# Nanobody substitutions against a glutaredoxin domain-containing protein

The target is a glutaredoxin domain-containing protein from Candidatus Bathyarchaeota.

Target sequence: MKSGPRVYTLPDCPLCDSLKGWLRARGIEFEERPFDTEAQLDLIMRNVFGNPPVLEAESRVAPSEELFPGEVLDEERVMEVLRAEEA

Starting nanobody, numbered sequentially along the chain: QVQLVESGGGLVQAGGSLRLSCAASGSLSLILGMGWYRQAPGKERELVAAINIFGRLDYADSVKGRFTISRDNAKNTVYLQMNSLKPEDTAVYYCNFVTFNPRNPPRLFKQYWGKGTPVTVSS

Co-folded model of the target and the binder:
């Protein structure tokens, strides 16, 4: 059984708030997880070195650098990651 | 302040080999990972190979068994040995270093990119 998409966030993170708001406005459910030391180490071990927010699906993970090119949300890229969760 | 300098690219016949090198100049924080990416005309930049501080390797499926990433930590240098080259390997190859900078959350990681070294594989 696949779990839903996960969003790793930190406090005082405007891009985190932006992604969460965008997802919620579209009724997309997600599990929010803290971008704490355990999360950081797990992602580093998988060669994922991006800053929060990090959107994780079953077969795809995308950090803020991928989701927010130029600090503007790339909606198509978000949907691409979400489609990987369904695959 | 920090520059990544790639070398070793060029023109090679299919079946040939090239060895890319990338060295960091300047002062770097803790390096968590190093890697090689490539971008062919009209395509998005894609991961070729990566190695992290724990020694874990990640390769694109298209290069497994042909390419080998390695590093020299004393020289802050990463290498890509490219064997059995194919025309579809033609691209600009970029090296990437990632450092850990915990004093500026939420920006905990900083990426450094080389300017790229062209590789052309003729048939």
């Amino acid at each position: 059984m696949k779990s839903g998409p996960r969003v790793y966030t930190l406090p005082d993170c405007p891009l985190c708030d932006s992604l969460k708001g965008w997802l919620r406005a579209r009724g997309i459910e997600f599990e929010e997880r803290p971008f704490d030391t355990e999360a950081q180490l797990d992602l580093i071990m998988r060669n994922v070195f991006g800053n929060p927010p990090v959107l994780e699906a079953e077969s795809r993970v995308a950090p803020s650098e991928e989701l927010f090119p130029g600090e503007v949300l790339d909606e198509e890229r978000v949907m691409e990651v979400l489609r990987a969760e369904e695959a | 302040q920090v520059q990544l300098v790639e070398s070793g690219g060029g023109l090679v016949q299919a079946g040939g080999s090239l060895r890319l090198s990338c060295a960091a100049s300047g002062s770097l924080s803790l390096i968590l990972g190093m890697g090689w990416y490539r971008q062919a005309p009209g395509k998005e930049r894609e991961l070729v190979a990566a190695i992290n501080i724990f020694g874990r390797l990640d390769y694109a499926d298209s290069v497994k068994g042909r390419f080998t990433i390695s590093r020299d930590n004393a020289k802050n240098t990463v290498y890509l040995q490219m064997n059995s080259l194919k025309p579809e390997d033609t691209a600009v190859y970029y090296c990437n270093f990632v450092t850990f900078n915990p004093r500026n959350p939420p920006r905990l990681f900083k990426q450094y990119w080389g300017k790229g070294t062209p590789v052309t594989v003729s048939s």

Every structure and binding outcome here is a computed prediction, and nothing has been measured.

## R107N

What happens when R107, in the binder's CDR3 loop, becomes a shorter, neutral asparagine?

Predicted binding is essentially unchanged. Both side chains only graze target N51, so there is apparently little to lose or gain. The starting design remains the incumbent, the best design so far.

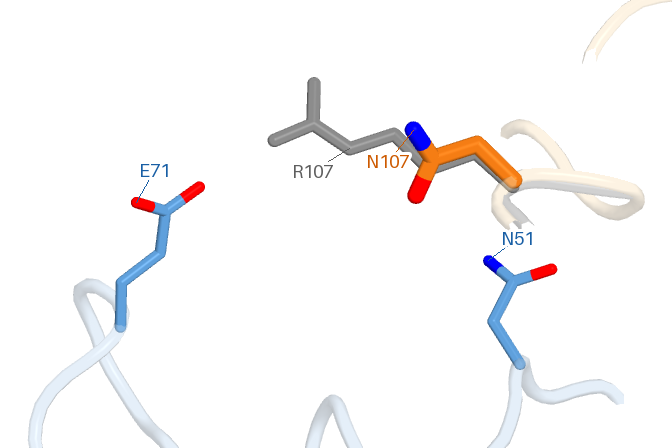
R107N near target N51 and E71, with the old side chain gray, the new one orange and target residues blue. In every panel, a dashed line is a polar contact in that particular model; a bond that most other predictions lack is treated as absent in the text.

## R56F

How does the binder fare with an aromatic ring in place of R56 in CDR2?

It is predicted to bind about as tightly as before. R56 is only marginally in touch with target M45 and N47, whereas F56 rests against M45 and hydrogen-bonds to N47 through its own backbone. The closer contact brings no evident benefit, and R56 stays.

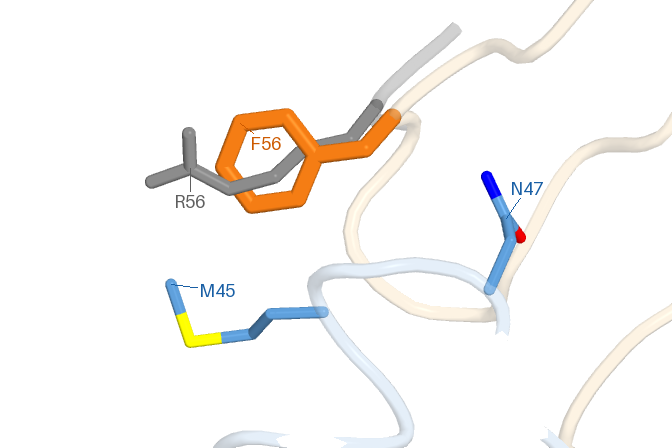
R56F beside target M45 and N47.

## F109R

What follows from exchanging the hydrophobic F109 in CDR3 for a charged arginine?

Predicted binding is stronger, and this design becomes the incumbent. F109 lies against target F35, I44, F49, G50 and N51, with its backbone hydrogen-bonded to N51. R109 keeps all of this and adds hydrogen bonds to target Q40 and the backbone of F49. Arginine probably suits the site because its long stem can pack while its tip reaches polar partners that a phenyl ring cannot satisfy.

Neighboring changes may contribute too. Binder R107 settles against target N51 and hydrogen-bonds to S64 and the P52 backbone, although binder L32 loses contact with target F49.

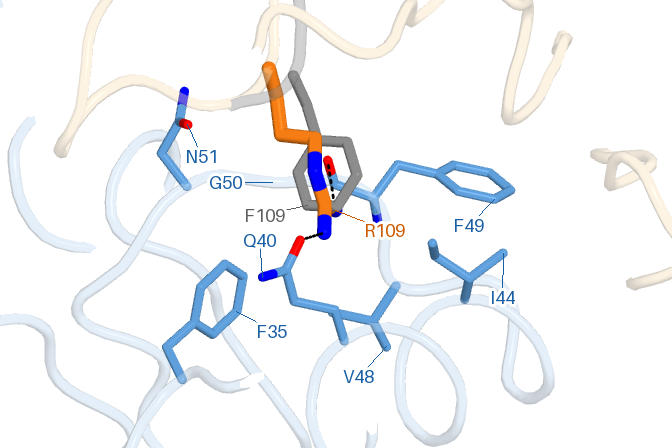
F109R among target F35, Q40, I44, F49, G50 and N51.

## P106Y

With R109 in place, what does tyrosine do at P106 in CDR3?

This design is predicted to bind more weakly. P106 sits against target L10 and C13, but the tyrosine version cannot be placed reliably on the target, so its contacts are unknown. Proline's compact ring and restricted backbone may both matter. The incumbent stands.

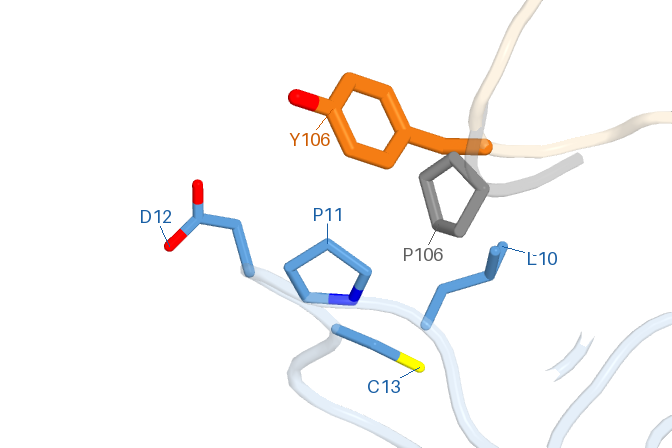
P106Y near target L10, P11, D12 and C13.

## P106T

How does threonine, much closer to proline in size, compare at the same position?

Predicted binding is again reduced, so P106 stays. T106 merely brushes target L10, P11 and D12 and gives up the C13 contact. Binder R107 loses its hold on target N51 and P52, while in CDR2 a hydrogen bond to the target M45 backbone passes from N52 to R56. Excess bulk therefore seems insufficient to explain the preference for proline, which may hold the loop in shape.

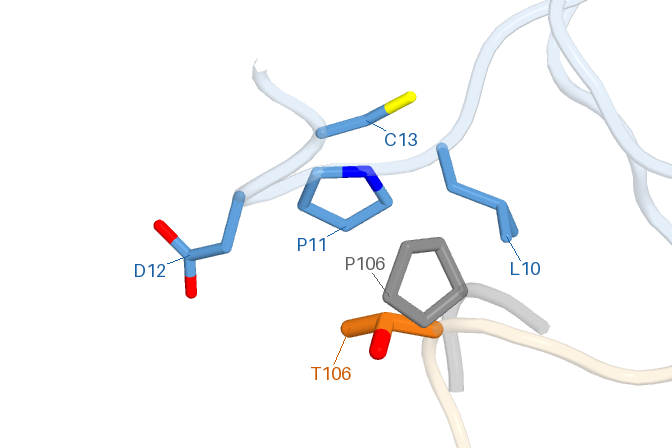
P106T beside target L10, P11, D12 and C13.

## R56N

What is the effect of shortening R56 in CDR2 to asparagine?

Predicted binding stays about level. In the incumbent, R56 now leans on target M45 and makes a backbone hydrogen bond to N47. N56 trades these for a hydrogen bond to the M45 backbone. Since phenylalanine also makes little difference, the position appears tolerant. R56 is retained.

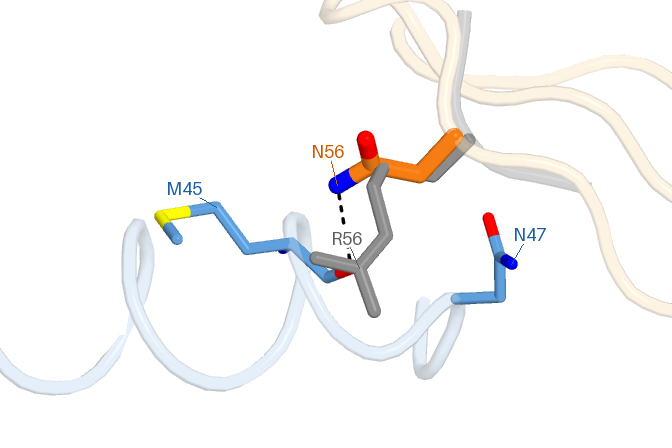
R56N next to target M45 and N47.

## L108K

Suppose L108 in CDR3 becomes lysine: how does the design respond?

It is predicted to bind far more weakly and is set aside. L108 nestles against target L10 and F35, with a backbone hydrogen bond to N51. The lysine version yields no dependable binding arrangement. A likely reason is that a charged amine gives up favorable interactions with water and gets little back from these nonpolar neighbors.

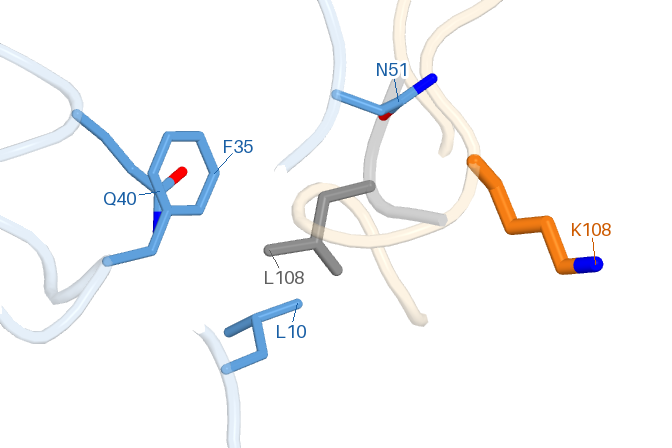
L108K near target L10, F35, Q40 and N51.

## A50S

What difference does a hydroxyl group make at A50 in CDR2?

Predicted binding is greatly improved. A50 hardly reaches target N47, whereas S50 hydrogen-bonds to it through both side chain and backbone. Serine plausibly supplies a partner for the asparagine amide while taking up little extra room. Binder F54 loses contact with target I44, yet the net gain is large. The new incumbent carries F109R and A50S.

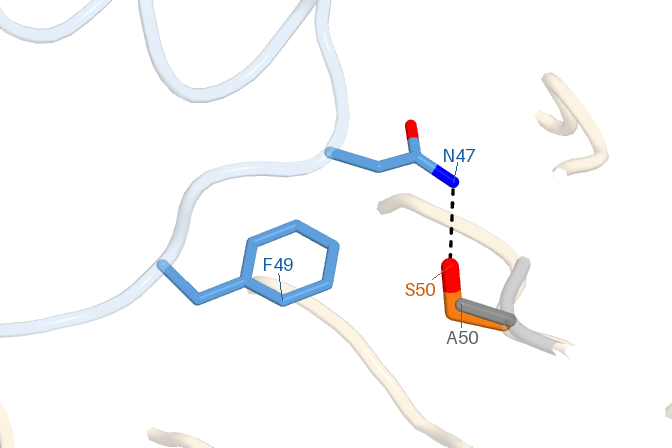
A50S beside target N47 and F49.

## V98G

What happens if the side chain of V98 in CDR3 is removed?

Predicted binding is much weaker, and V98 stays. Valine presses against target F49, which glycine scarcely reaches. Binder P106 also loses target L10 and C13, and binder L108 loses L10. New contacts appear, from binder L32 to target F49, F54 to I44 and R109 to the V48 backbone, but they do not compensate. Valine may both cover F49 and steady the rest of CDR3.

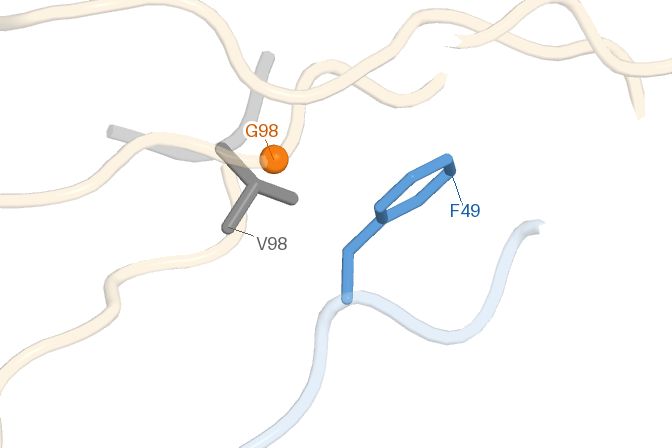
V98G opposite target F49.

## S50D

How does a negatively charged aspartate compare with the incumbent's S50 in CDR2?

The two designs are predicted to bind about equally well. D50 keeps a side-chain hydrogen bond to target N47 and lies against N47 and F49. Serine's backbone bond is lost, as is the contact between binder D58 and target N47. This suggests that a short polar partner for N47 matters more than its exact identity. S50 is kept.

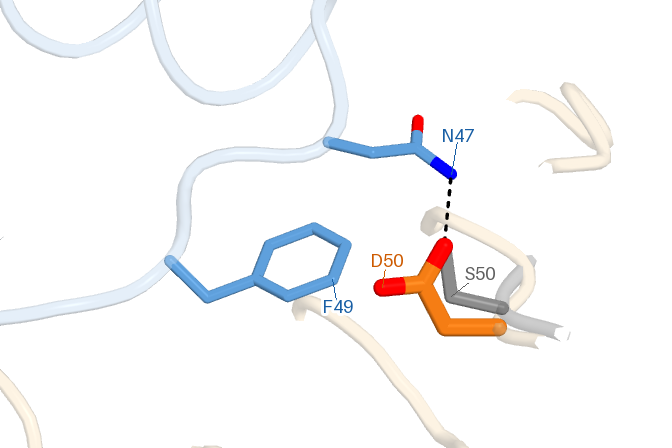
S50D beside target N47 and F49.

## V98K

What does a long, positively charged lysine do in place of V98 in CDR3?

A large drop in binding is predicted, leaving the incumbent in place. K98 still contacts target F49, and binder L32 joins it there, but binder S50 loses its backbone hydrogen bond to target N47. Touching F49 is evidently not enough. Lysine's length or charge may disturb this part of the interface.

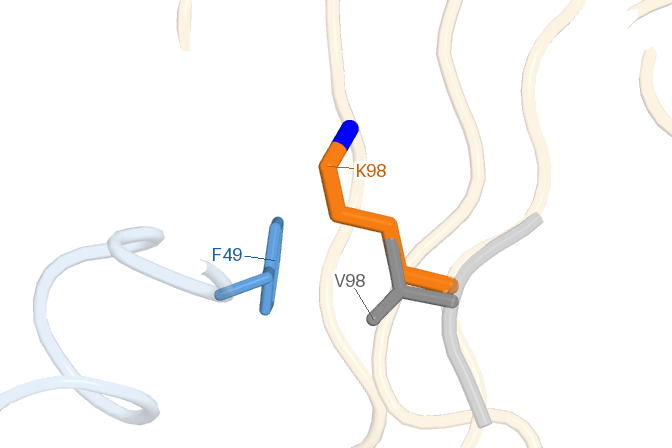
V98K opposite target F49.

## S50G

How does the binder fare with glycine at position 50 in CDR2?

It is predicted to bind much more weakly, so S50 remains. Serine's hydrogen bonds to target N47 disappear, and G50 has no consistent contact with the target. Binder R56 also loses its backbone bond to N47, while F54 regains target I44. The series fits one explanation: serine and aspartate can hydrogen-bond to N47 with their side chains, and alanine and glycine cannot.

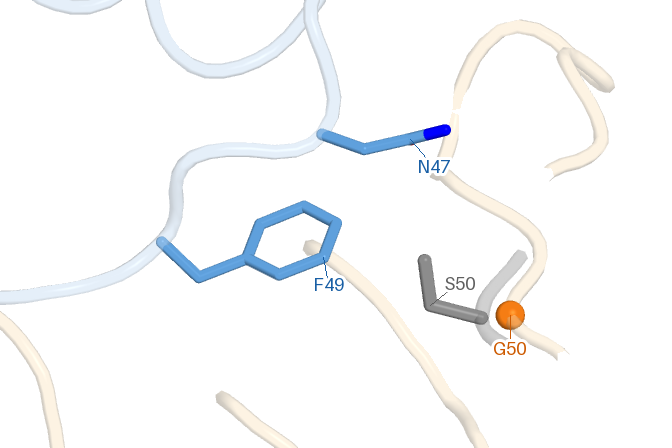
S50G near target N47 and F49.

## V98Q

What about glutamine, polar but uncharged, at V98 in CDR3?

Predicted binding is reduced, though less severely than with glycine or lysine. Q98 keeps the contact with target F49, and binder F54 gains one with target I44, so the contacts do not explain the decline. A compact, nonpolar side chain may simply suit the aromatic ring best. V98 is retained.

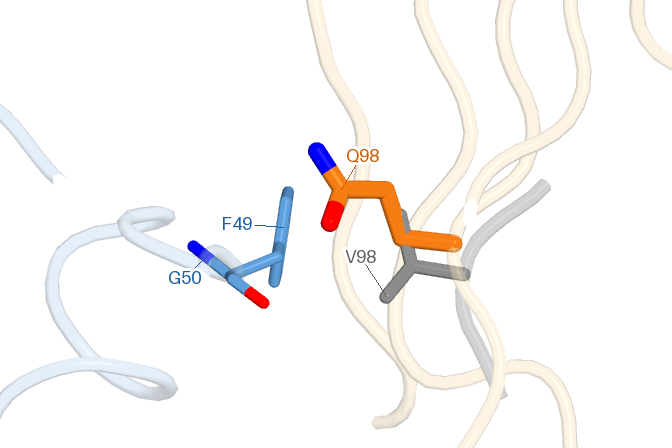
V98Q beside target F49 and G50.

## L108M

What changes when L108 in CDR3 gives way to another hydrophobic residue, methionine?

The design is predicted to bind more weakly, and L108 stays. M108 preserves the contact with target F35 and the backbone hydrogen bond to N51 but loses L10. A new bond from binder R109 to the target G50 backbone does not make up the difference. The penalty is smaller than with lysine, suggesting that nonpolar character matters and that leucine's branched shape helps it span L10 and F35.

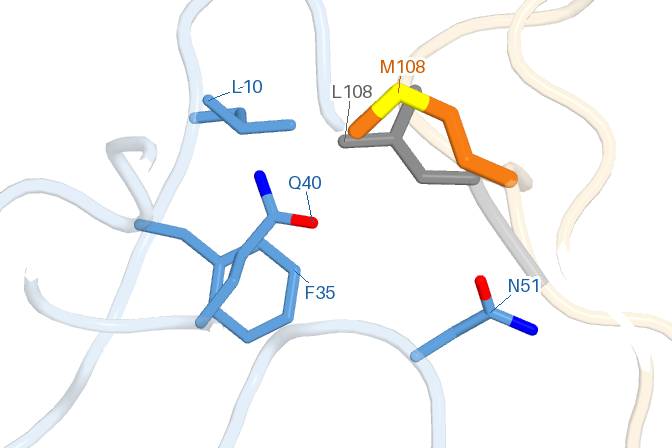
L108M near target L10, F35, Q40 and N51.

## N52F

What is the result of replacing N52 in CDR2 with phenylalanine?

Predicted binding is far weaker, and the incumbent holds. N52 hydrogen-bonds to target N47 and to the backbones of I44 and M45, while tucking against N47 and F49. With F52, the prediction does not settle on a trustworthy complex. Although several neighbors are hydrophobic, the groups that asparagine bonds to are polar, and a phenyl ring would probably leave them unsatisfied.

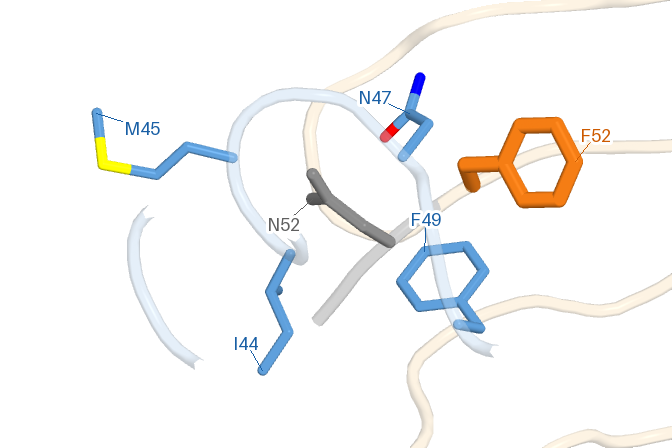
N52F among target I44, M45, N47 and F49.

## P106G

How does flexible glycine perform in place of P106 in CDR3?

Predicted binding is weaker, so proline is kept. G106 only skims target L10 and loses C13, although binder F54 picks up target I44. Large, medium and minimal replacements all fall short, consistent with proline providing both a close fit and a constrained loop.

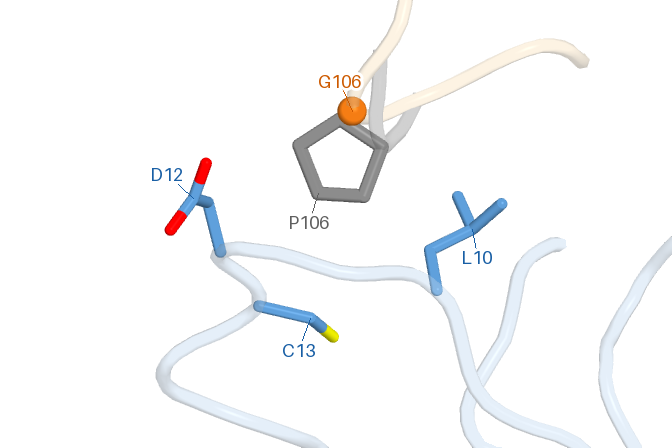
P106G near target L10, D12 and C13.

## G33Y

What happens when G33 in CDR1 acquires a tyrosine side chain?

Predicted binding falls sharply, and G33 stays. Glycine makes only glancing contact with target F49, and no credible bound structure emerges for the tyrosine version. The ring may crowd the interface or distort the binder, but this substitution alone cannot distinguish those possibilities.

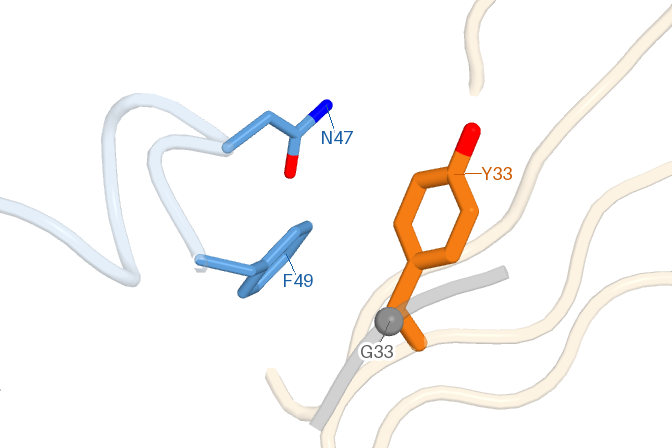
G33Y near target N47 and F49.

## N52I

How does isoleucine, nonpolar but near asparagine in size, fare at N52 in CDR2?

This design is predicted to bind far more weakly than the incumbent, which is retained. As with phenylalanine, its position on the target is too uncertain to interpret. Isoleucine cannot reproduce asparagine's side-chain bonds to target N47 and the I44 and M45 backbones, so missing polar chemistry is a plausible explanation for both results.

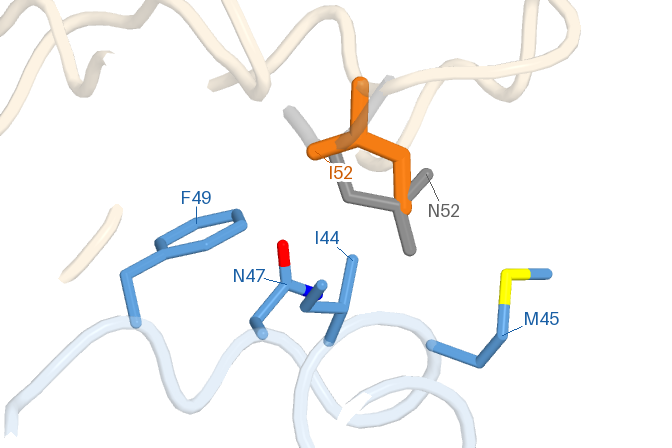
N52I among target I44, M45, N47 and F49.

## The final design

The best design overall carries F109R and A50S. It is predicted to bind far more tightly than the starting nanobody, with moderate confidence in the modelled interface.

Final sequence: QVQLVESGGGLVQAGGSLRLSCAASGSLSLILGMGWYRQAPGKERELVASINIFGRLDYADSVKGRFTISRDNAKNTVYLQMNSLKPEDTAVYYCNFVTFNPRNPPRLRKQYWGKGTPVTVSS

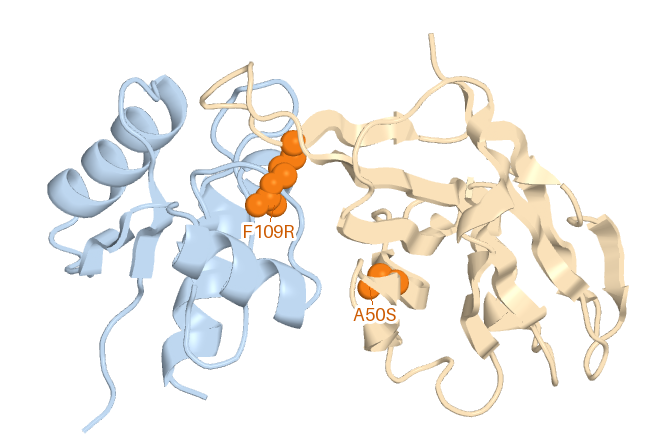
The whole final complex, with the target pale blue, the binder pale orange and the side chains that differ from the start shown as orange spheres.

## What this target wants from a binder

Around target N47, the predictions favor short hydrogen-bonding side chains. Serine and aspartate do about equally well at binder position 50, and asparagine at 52 also reaches the target's I44 and M45 backbones.

In CDR3, they favor nonpolar residues of particular shapes: V98 against target F49, P106 against L10 and C13, and L108 across L10 and F35. At binder position 109, they prefer arginine to phenylalanine, probably because it combines packing with hydrogen bonds to target Q40 and the F49 backbone.

Binder position 56 tolerates both replacements tried. Position 107 accepts asparagine, but only the F109 background is tested. The final model also has binder L32 against target I44, F54 against M45, D58 against N47 and framework E44 in a salt bridge with R77, though no substitution tests their importance.

The predictions argue against glycine at binder positions 50, 98 and 106, hydrophobic replacements at 52, long polar side chains at 98, lysine or methionine at 108, threonine at 106, and tyrosine at 33 or 106. They favor designs that meet the target's polar groups with hydrogen bonds while keeping a close nonpolar fit beside them.